The difficulty with this site is that it is greasy and charged at once. Exposed aromatic side chains want to be covered by something nonpolar, but acidic residues sit among and around them, so a binder has to bury carbon without leaving those charges unanswered. The target is a DUF4402 domain-containing protein from an Alphaproteobacteria bacterium, and the binder is a 94-residue miniprotein. Everything below, structures and outcomes alike, was computed from modeled complexes; nothing was measured.

Target sequence: MRKYFLLSAVALLAATNVNATYQAQDELVVNAEVAYAVDLNCSALDFGKIIMKVNPTQDSTVTIFDGVDGFTGDILDVQGGNQATCDSDKMNSTIGTAEDTSVVLSHESTADKLSATITQTYDNWFGGTLTIPAGSPSGKYTGTTTVTVTFE
Starting binder: GEYKPKKTSKNKAFTEEDIKKYKLILKELRKSEKKLLKGEYKKGDIIRVNIKDYGISDKMSNFIYRVLQLRKEKFKLKALEYDEEKEEFSLIVN

Predicted starting complex, target first:
Amino acid sequence: MRKYFLLSAVALLAATNVNATYQAQDELVVNAEVAYAVDLNCSALDFGKIIMKVNPTQDSTVTIFDGVDGFTGDILDVQGGNQATCDSDKMNSTIGTAEDTSVVLSHESTADKLSATITQTYDNWFGGTLTIPAGSPSGKYTGTTTVTVTFE
Amino acid sequence: GEYKPKKTSKNKAFTEEDIKKYKLILKELRKSEKKLLKGEYKKGDIIRVNIKDYGISDKMSNFIYRVLQLRKEKFKLKALEYDEEKEEFSLIVN
């Protein structure tokens, strides 16, 4: 008796409530943008082969704008060196801009590091300034960074 | 007239101040480049780049000249001229 009454009451409530709902309707704007990474193909930014004085006593720098534009501190000469160029179809038809960034260059065999700033110099050219602390060991230093180009 | 590249030393880098001043000039160059890309110039229009007010180094002046030569070539502009007294480049639209 109690079980059947409860089941009947539930069934009646379900039946009486089936049509007690109401609907509200409006248009929901849905937007999506599918964007692919720009296929940016960059040459390396190369600060060249840097010939240091025997006993450097200060930070030294190399600057690349259009090739090696100069050097400071305890540098005797820089051989080679060149700016990076980054190719993209969008840089032919729109203005691509990139903010300055920095990169750490790691020595090939020690824990020593150099730092560089990376600057868009014009159009698709990327240069910067490498800083070499006094006492940095000889050898090859390499690093990588991500260049983010914004197109208008 | 024609810009004559200035004599400079390889043993001097661009200073941080030189780079900051160039960035101001580059901002103006990008404004005119945007107009060139959109075709908003007409034949005979003159795009002026005055460098006197910035106090840039001779080495940076030479770099700006090369940038403007590349722009003349990229956009097939008629001429690149320089007024030595005003320290002003003029690109003439074809």
């Amino acid at each position: 008796m109690r079980k059947y009454f409860l089941l009947s009451a539930v069934a009646l409530l379900a039946a009486t409530n089936v049509n007690a709902t109401y609907q509200a309707q409006d248009e929901l704007v849905v937007n999506a943008e599918v964007a692919y990474a720009v296929d940016l193909n960059c040459s390396a930014l190369d600060f060249g082969k840097i010939i240091m004085k025997v006993n450097p006593t200060q930070d030294s720098t190399v600057t690349i704008f259009d090739g090696v534009d100069g050097f400071t501190g305890d540098i005797l000469d820089v051989q080679g060196g060149n700016q990076a160029t980054c190719d993209s179809d969008k840089m032919n038809s729109t203005i691509g801009t990139a903010e300055d960034t920095s990169v750490v260059l790691s020595h090939e065999s020690t824990a020593d590091k150099l730092s560089a700033t990376i600057t868009q110099t014009y159009d698709n050219w990327f240069g910067g300034t490498l800083t070499i602390p006094a006492g940095s060991p000889s050898g090859k230093y390499t690093g990588t960074t991500t260049v983010t180009v914004t197109f208008e | 007239g024609e810009y004559k590249p200035k004599k400079t030393s390889k043993n001097k880098a661009f200073t941080e101040e030189d780079i900051k001043k160039y960035k101001l000039i580059l901002k103006e160059l990008r404004k005119s480049e945007k107009k060139l890309l959109k075709g908003e110039y007409k034949k005979g229009d003159i795009i002026r780049v005055n460098i006197k007010d910035y106090g840039i180094s001779d080495k940076m002046s030479n770099f700006i000249y090369r940038v403007l030569q590349l722009r003349k070539e990229k956009f097939k502009l008629k001429a690149l001229e320089y007024d030595e007294e005003k320290e002003e480049f003029s690109l003439i639209v074809n």

The starting binder used a loop (around residues 10–14) and two helices. F14, I19, Y22, M60 and F63 surrounded the target's F65, while lysines and arginines faced its acids. Each round below was built on the current lead, which at first was this design.

The first round paired R30→Y/F63→N, on helix 1 and helix 2. The pair was predicted to destabilize the complex severely. R30 had packed on target I95 and T97 and hydrogen-bonded to Q120; F63 had covered F65, D66 and W125. The new model gave no reliable placement for either replacement. Putting a polar asparagine among aromatics is a plausible problem, but the pair can't be split. The lead stayed.

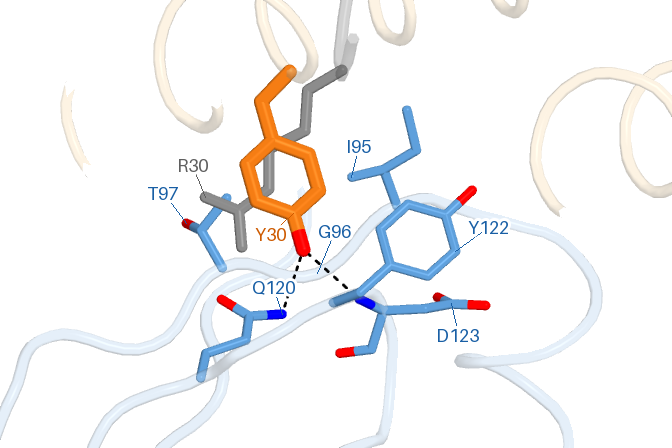
Close-up of R30→Y near target I95, T97 and Q120, with the old side chain in gray, the new one in orange and the target's residues in blue. Each close-up shows one of several predicted models, with close polar atoms joined by dashes; the text counts only contacts that most of the models share.

Next came K12→L/K34→T/F63→A, which fell far behind in the prediction. L12, in the loop, still only grazed G70 and F71. On helix 1, T34 lost the salt bridge K34 had made with target E152 and most of its packing on I95. A63 kept only a faint contact with D66, and a new salt bridge from binder R71 to D123 did not make up the difference. Lost charge pairing and lost aromatic surface probably both hurt, in unknown shares. The lead was unchanged.

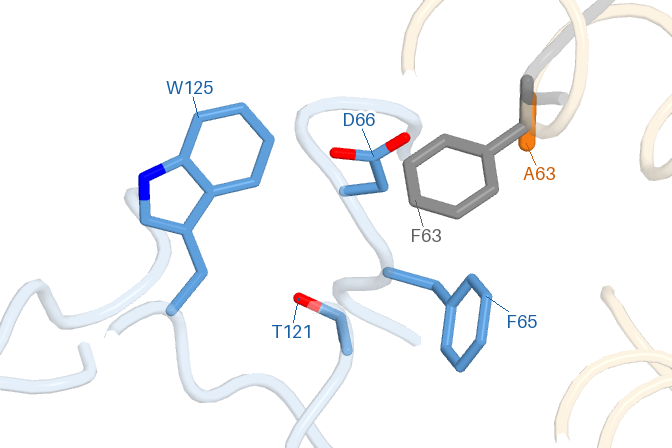
Close-up of F63→A near target F65, D66, T121 and W125.

K34→R/K74→Y followed, and it too was predicted to destabilize the complex by a wide margin. In the lead, K34 paired with E152 and K74, on helix 2, paired with D123. Neither new side chain could be placed with confidence. Arginine keeps the positive charge and tyrosine does not, so losing the partner for D123 is one possible reason, though the round doesn't isolate it. The lead held.

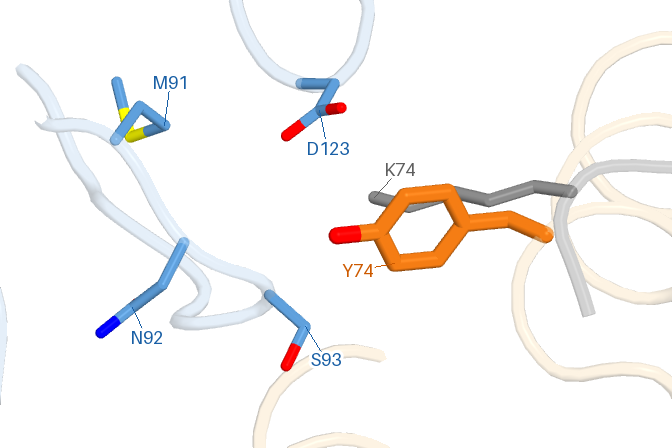
Close-up of K74→Y near target D123, M91, N92 and S93.

K12→N/F63→M came out behind, by a clear but smaller margin. N12 had no lasting contact with the target. M63 still packed on F65 and D66 but no longer on W125, and M60 lost its packing on F65, while L70 gained some on Y122. Methionine is nonpolar but not aromatic, which may make it a weaker cover here; the change at K12 leaves that uncertain. The lead was kept.

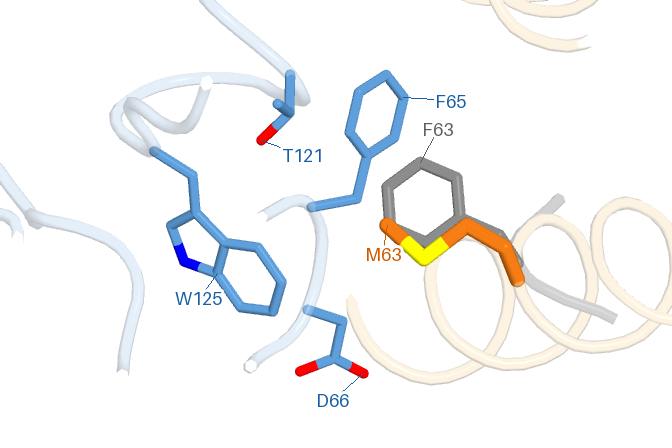
Close-up of F63→M near target F65, D66, T121 and W125.

A single mutation, F14→L, made practically no difference to the prediction. F14 sits in the loop and packed on target T63, F65 and D69. L14 gave up T63, kept the other two, and its backbone hydrogen-bonded to D69, while K59 gained a salt bridge to D69. Those gains may have offset the smaller side chain. With no improvement, F14 stayed in the lead.

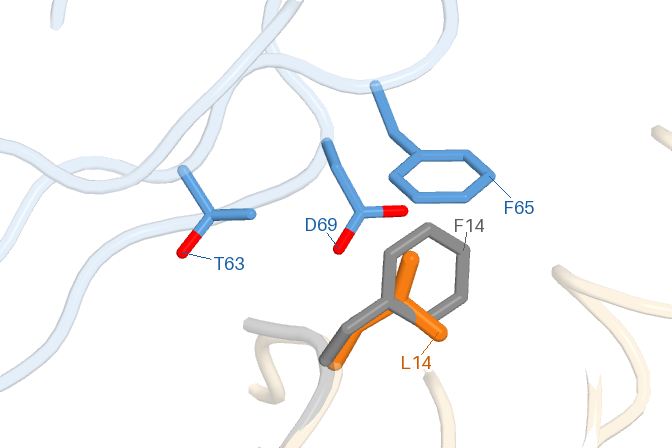
Close-up of F14→L near target T63, F65 and D69.

At the same position, F14→Y was predicted to destabilize the complex. Y14 kept F65 and D69 but lost T63, and L37 on helix 1 lost its packing on S93. The added hydroxyl made no recorded hydrogen bond, so its polarity may have been a cost without a return. The lead remained as it was.

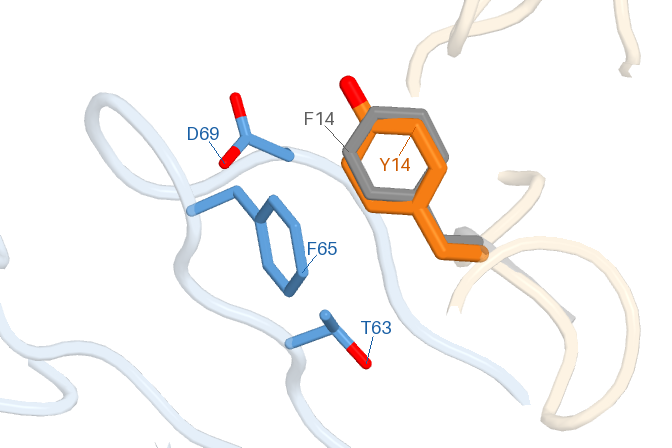
Close-up of F14→Y near target T63, F65 and D69.

Then L70→F, on helix 2, was predicted to stabilize the complex, and it became the current lead. L70 had packed on W125 alone; F70 reached Y122 and D123 as well. E33 also gained a hydrogen bond to Y122, and F63 gained packing on T121. Since this was the only change, the benefit belongs to it, most likely because a larger aromatic ring covers more of an aromatic patch.

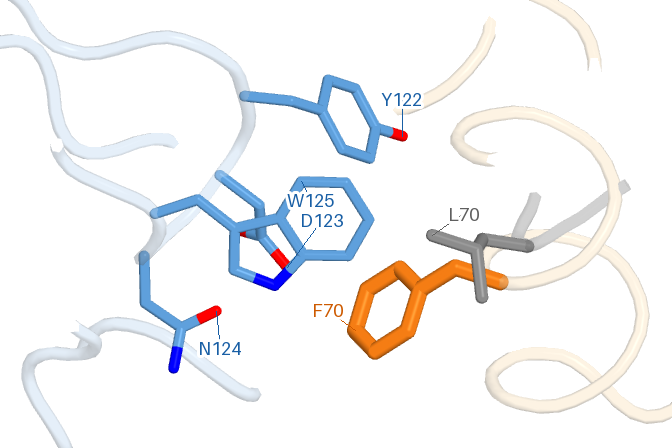
Close-up of L70→F near target Y122, D123, N124 and W125.

On that new lead, E33→W/K59→H/K74→D was predicted to be strongly destabilizing. E33 had packed on I95 and hydrogen-bonded to Y122, K59 had hydrogen-bonded to the backbone of D69, and K74 had paired with D123. None of the three replacements had a dependable position in the model. K74→D sets an acid where a base had faced an acid, a likely source of repulsion, but the other two mutations may share the blame. The lead did not move.

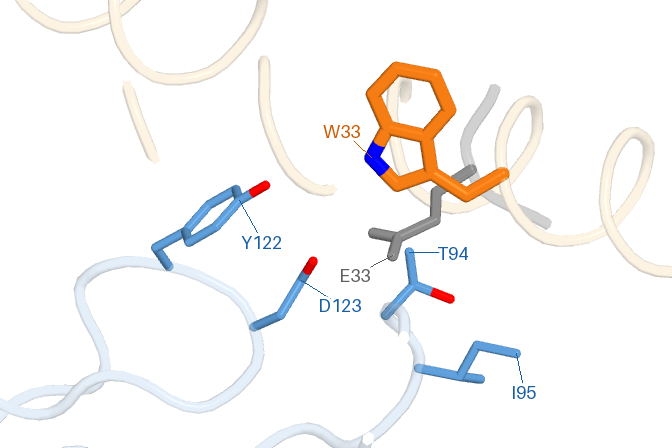
Close-up of E33→W near target T94, I95, Y122 and D123.

E33→S, tried alone, came out behind in the prediction. E33 looks like a liability, being an acid close to the target's D123, yet S33 held no stable contact at all. R30 and R66 picked up salt bridges to D123 and D69, but F14 lost T63 and R66 lost its packing on D66. Serine is probably too short to replace what glutamate did with I95 and Y122. E33 stayed.

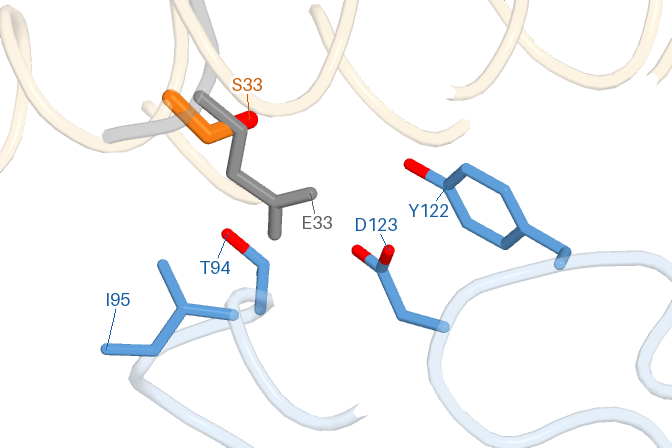
Close-up of E33→S near target T94, I95, Y122 and D123.

Y22→S/L29→F/F70→L was far behind the lead. Y22, on helix 1, had packed on F65 and T121 and hydrogen-bonded to T121's backbone; L29 had packed on Y122. The model was unsure of all three new side chains. Two of the mutations shrink side chains at aromatic contacts, which may explain the drop, though not which one mattered more. Nothing was carried forward.

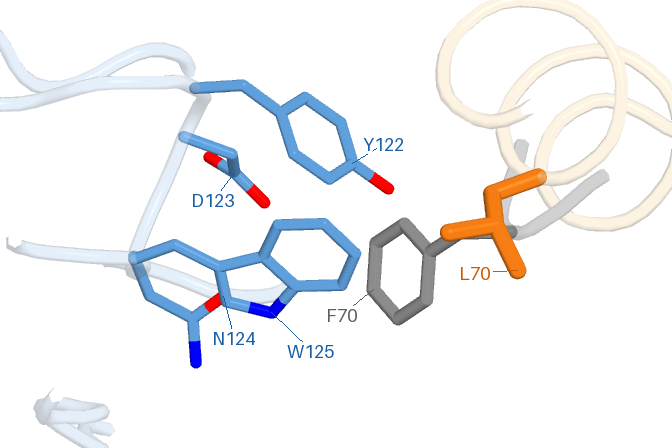
Close-up of F70→L near target Y122, D123, N124 and W125.

Y22→S came back with a different partner in Y22→S/V67→W, and again the complex was predicted to be greatly destabilized. V67 is a small helix 2 residue that had packed on Y122. Neither S22 nor W67 was confidently positioned. Serine gives up tyrosine's ring, and tryptophan may be too bulky for valine's place; the contacts can't say which dominated. The lead stood.

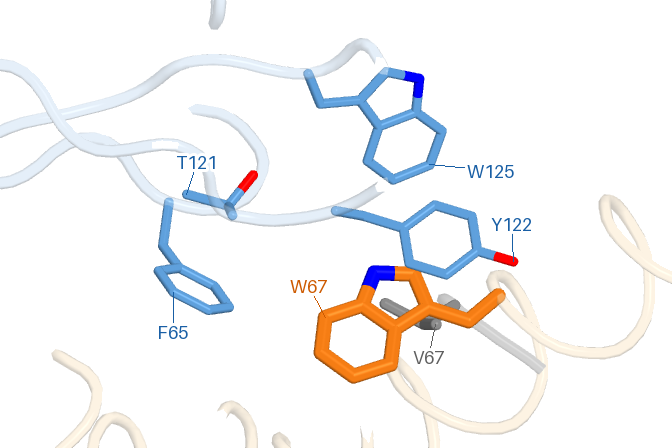
Close-up of V67→W near target F65, T121, Y122 and W125.

In the loop, K10→T/N11→I was predicted to destabilize the complex. K10 had packed on F71, paired with D77 and hydrogen-bonded to the backbone of V78, while its own backbone bonded to F71's. T10 kept only slight contact with G70 and F71. I11 did gain packing and a backbone hydrogen bond at F71, but E33 lost its bond to Y122. The likeliest cost is the lost positive charge opposite D77. The lead kept K10 and N11.

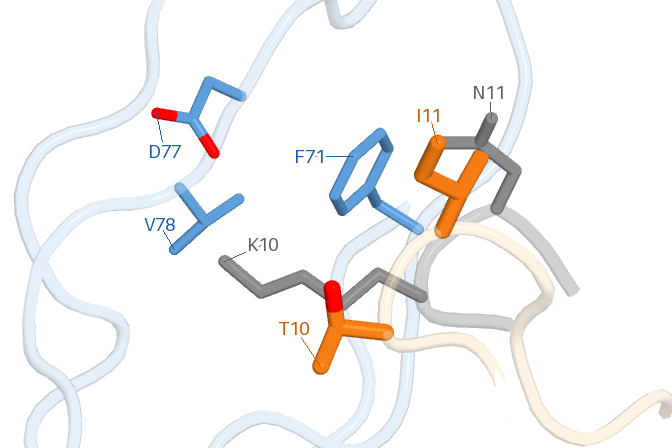
Close-up of K10→T and N11→I near target F71, D77 and V78.

K12→M left the prediction essentially level. Lysine and methionine alike made only glancing contact with D69, G70 and F71, so there was probably little to gain or lose. K12 was retained.

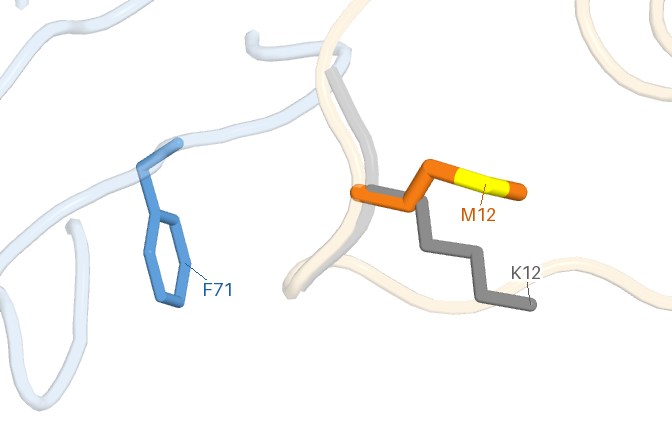
Close-up of K12→M near target F71.

F14→H/F63→N came out far behind. H14 kept F65 and D69 and added a hydrogen bond to D69, but N63 was left with only weak contact to F65 and D66, and without T121 or W125. The loss of aromatic cover at 63 is the more visible damage, although H14 can't be cleared. The lead was unchanged.

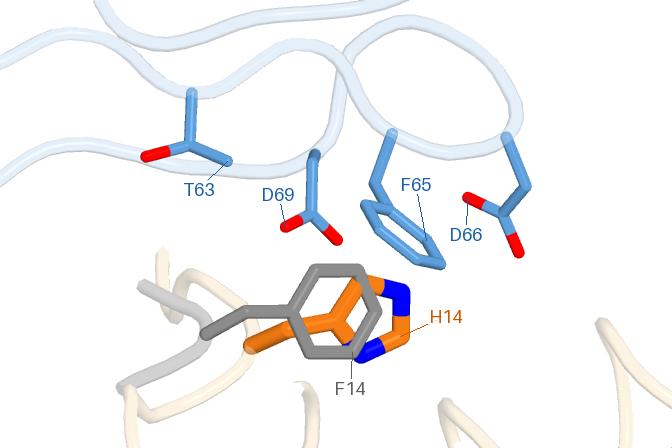
Close-up of F14→H near target T63, F65, D66 and D69.

R30→N/R71→M was predicted to stabilize the complex and became the current lead. On paper it gave things up: N30 kept I95 but lost T97 and the hydrogen bond to Q120, and M71 lost R71's hydrogen bond to Y122. Elsewhere, K23 gained a hydrogen bond to Q120's backbone, E33 packed on Y122, and R66 exchanged packing on D66 for a salt bridge to D69. Those gains may outweigh the losses, but the mutations' separate effects are unknown.

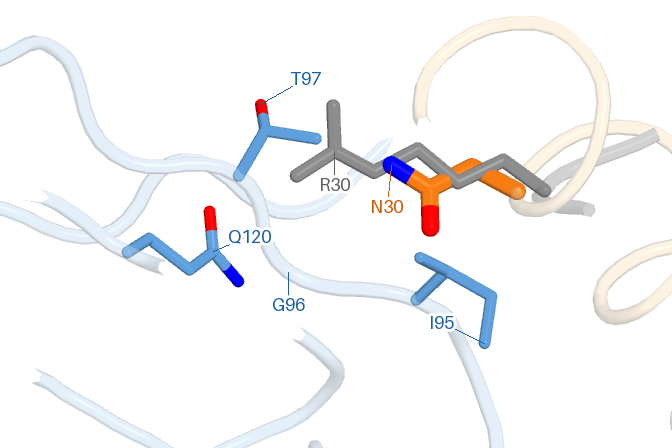
Close-up of R30→N near target I95, G96, T97 and Q120.

N11→F/K12→N/M71→A also came out ahead and was carried forward. F11 packed on F71, which N11 had hardly met, and N12's backbone hydrogen-bonded to F71's. A71, like M71, only skimmed Y122. An aromatic ring against F71 is the plainest candidate for the gain, though the three mutations were not separated.

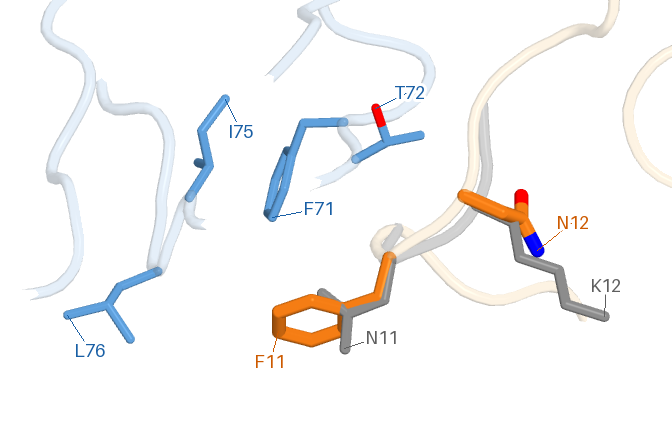
Close-up of N11→F and K12→N near target F71, T72, I75 and L76.

That last lead is the best design overall, predicted to be far better than the starting binder, with a confidently modeled interface. Whether it binds in reality is unknown.

Final binder: GEYKPKKTSKFNAFTEEDIKKYKLILKELNKSEKKLLKGEYKKGDIIRVNIKDYGISDKMSNFIYRVLQFAKEKFKLKALEYDEEKEEFSLIVN

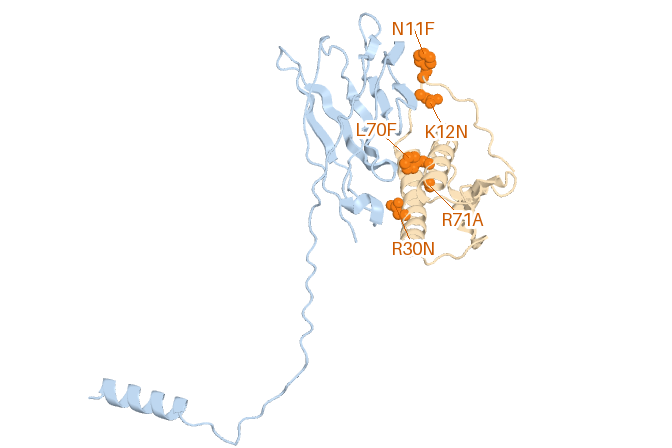
The whole final complex, with the target in pale blue, the binder in pale orange and the side chains that differ from the start as orange spheres.

What the predictions favor is broad nonpolar cover in the middle and positive charge at the acids. Position 70 has the firmest lesson: phenylalanine beat leucine there on its own, against Y122 and W125. Keep phenylalanine at 63, where alanine, asparagine and methionine all appeared in losing combinations. At 14, phenylalanine or leucine will do, but tyrosine did worse. Keep Y22, since both combinations with serine there fell far behind. In the loop, phenylalanine at 11 looks useful against F71, and K10 seems worth keeping for D77. Position 12 is tolerant: methionine was neutral, and asparagine appeared in both a losing and a winning combination.

For charge, K34 and K74 are best left alone, though their replacements were only tested in company. Don't remove E33 merely because D123 is near; serine there was worse by itself. Positions 30 and 71 needn't be arginine, as asparagine with methionine showed. Above all, avoid small or polar side chains where the binder covers F65, Y122 and W125.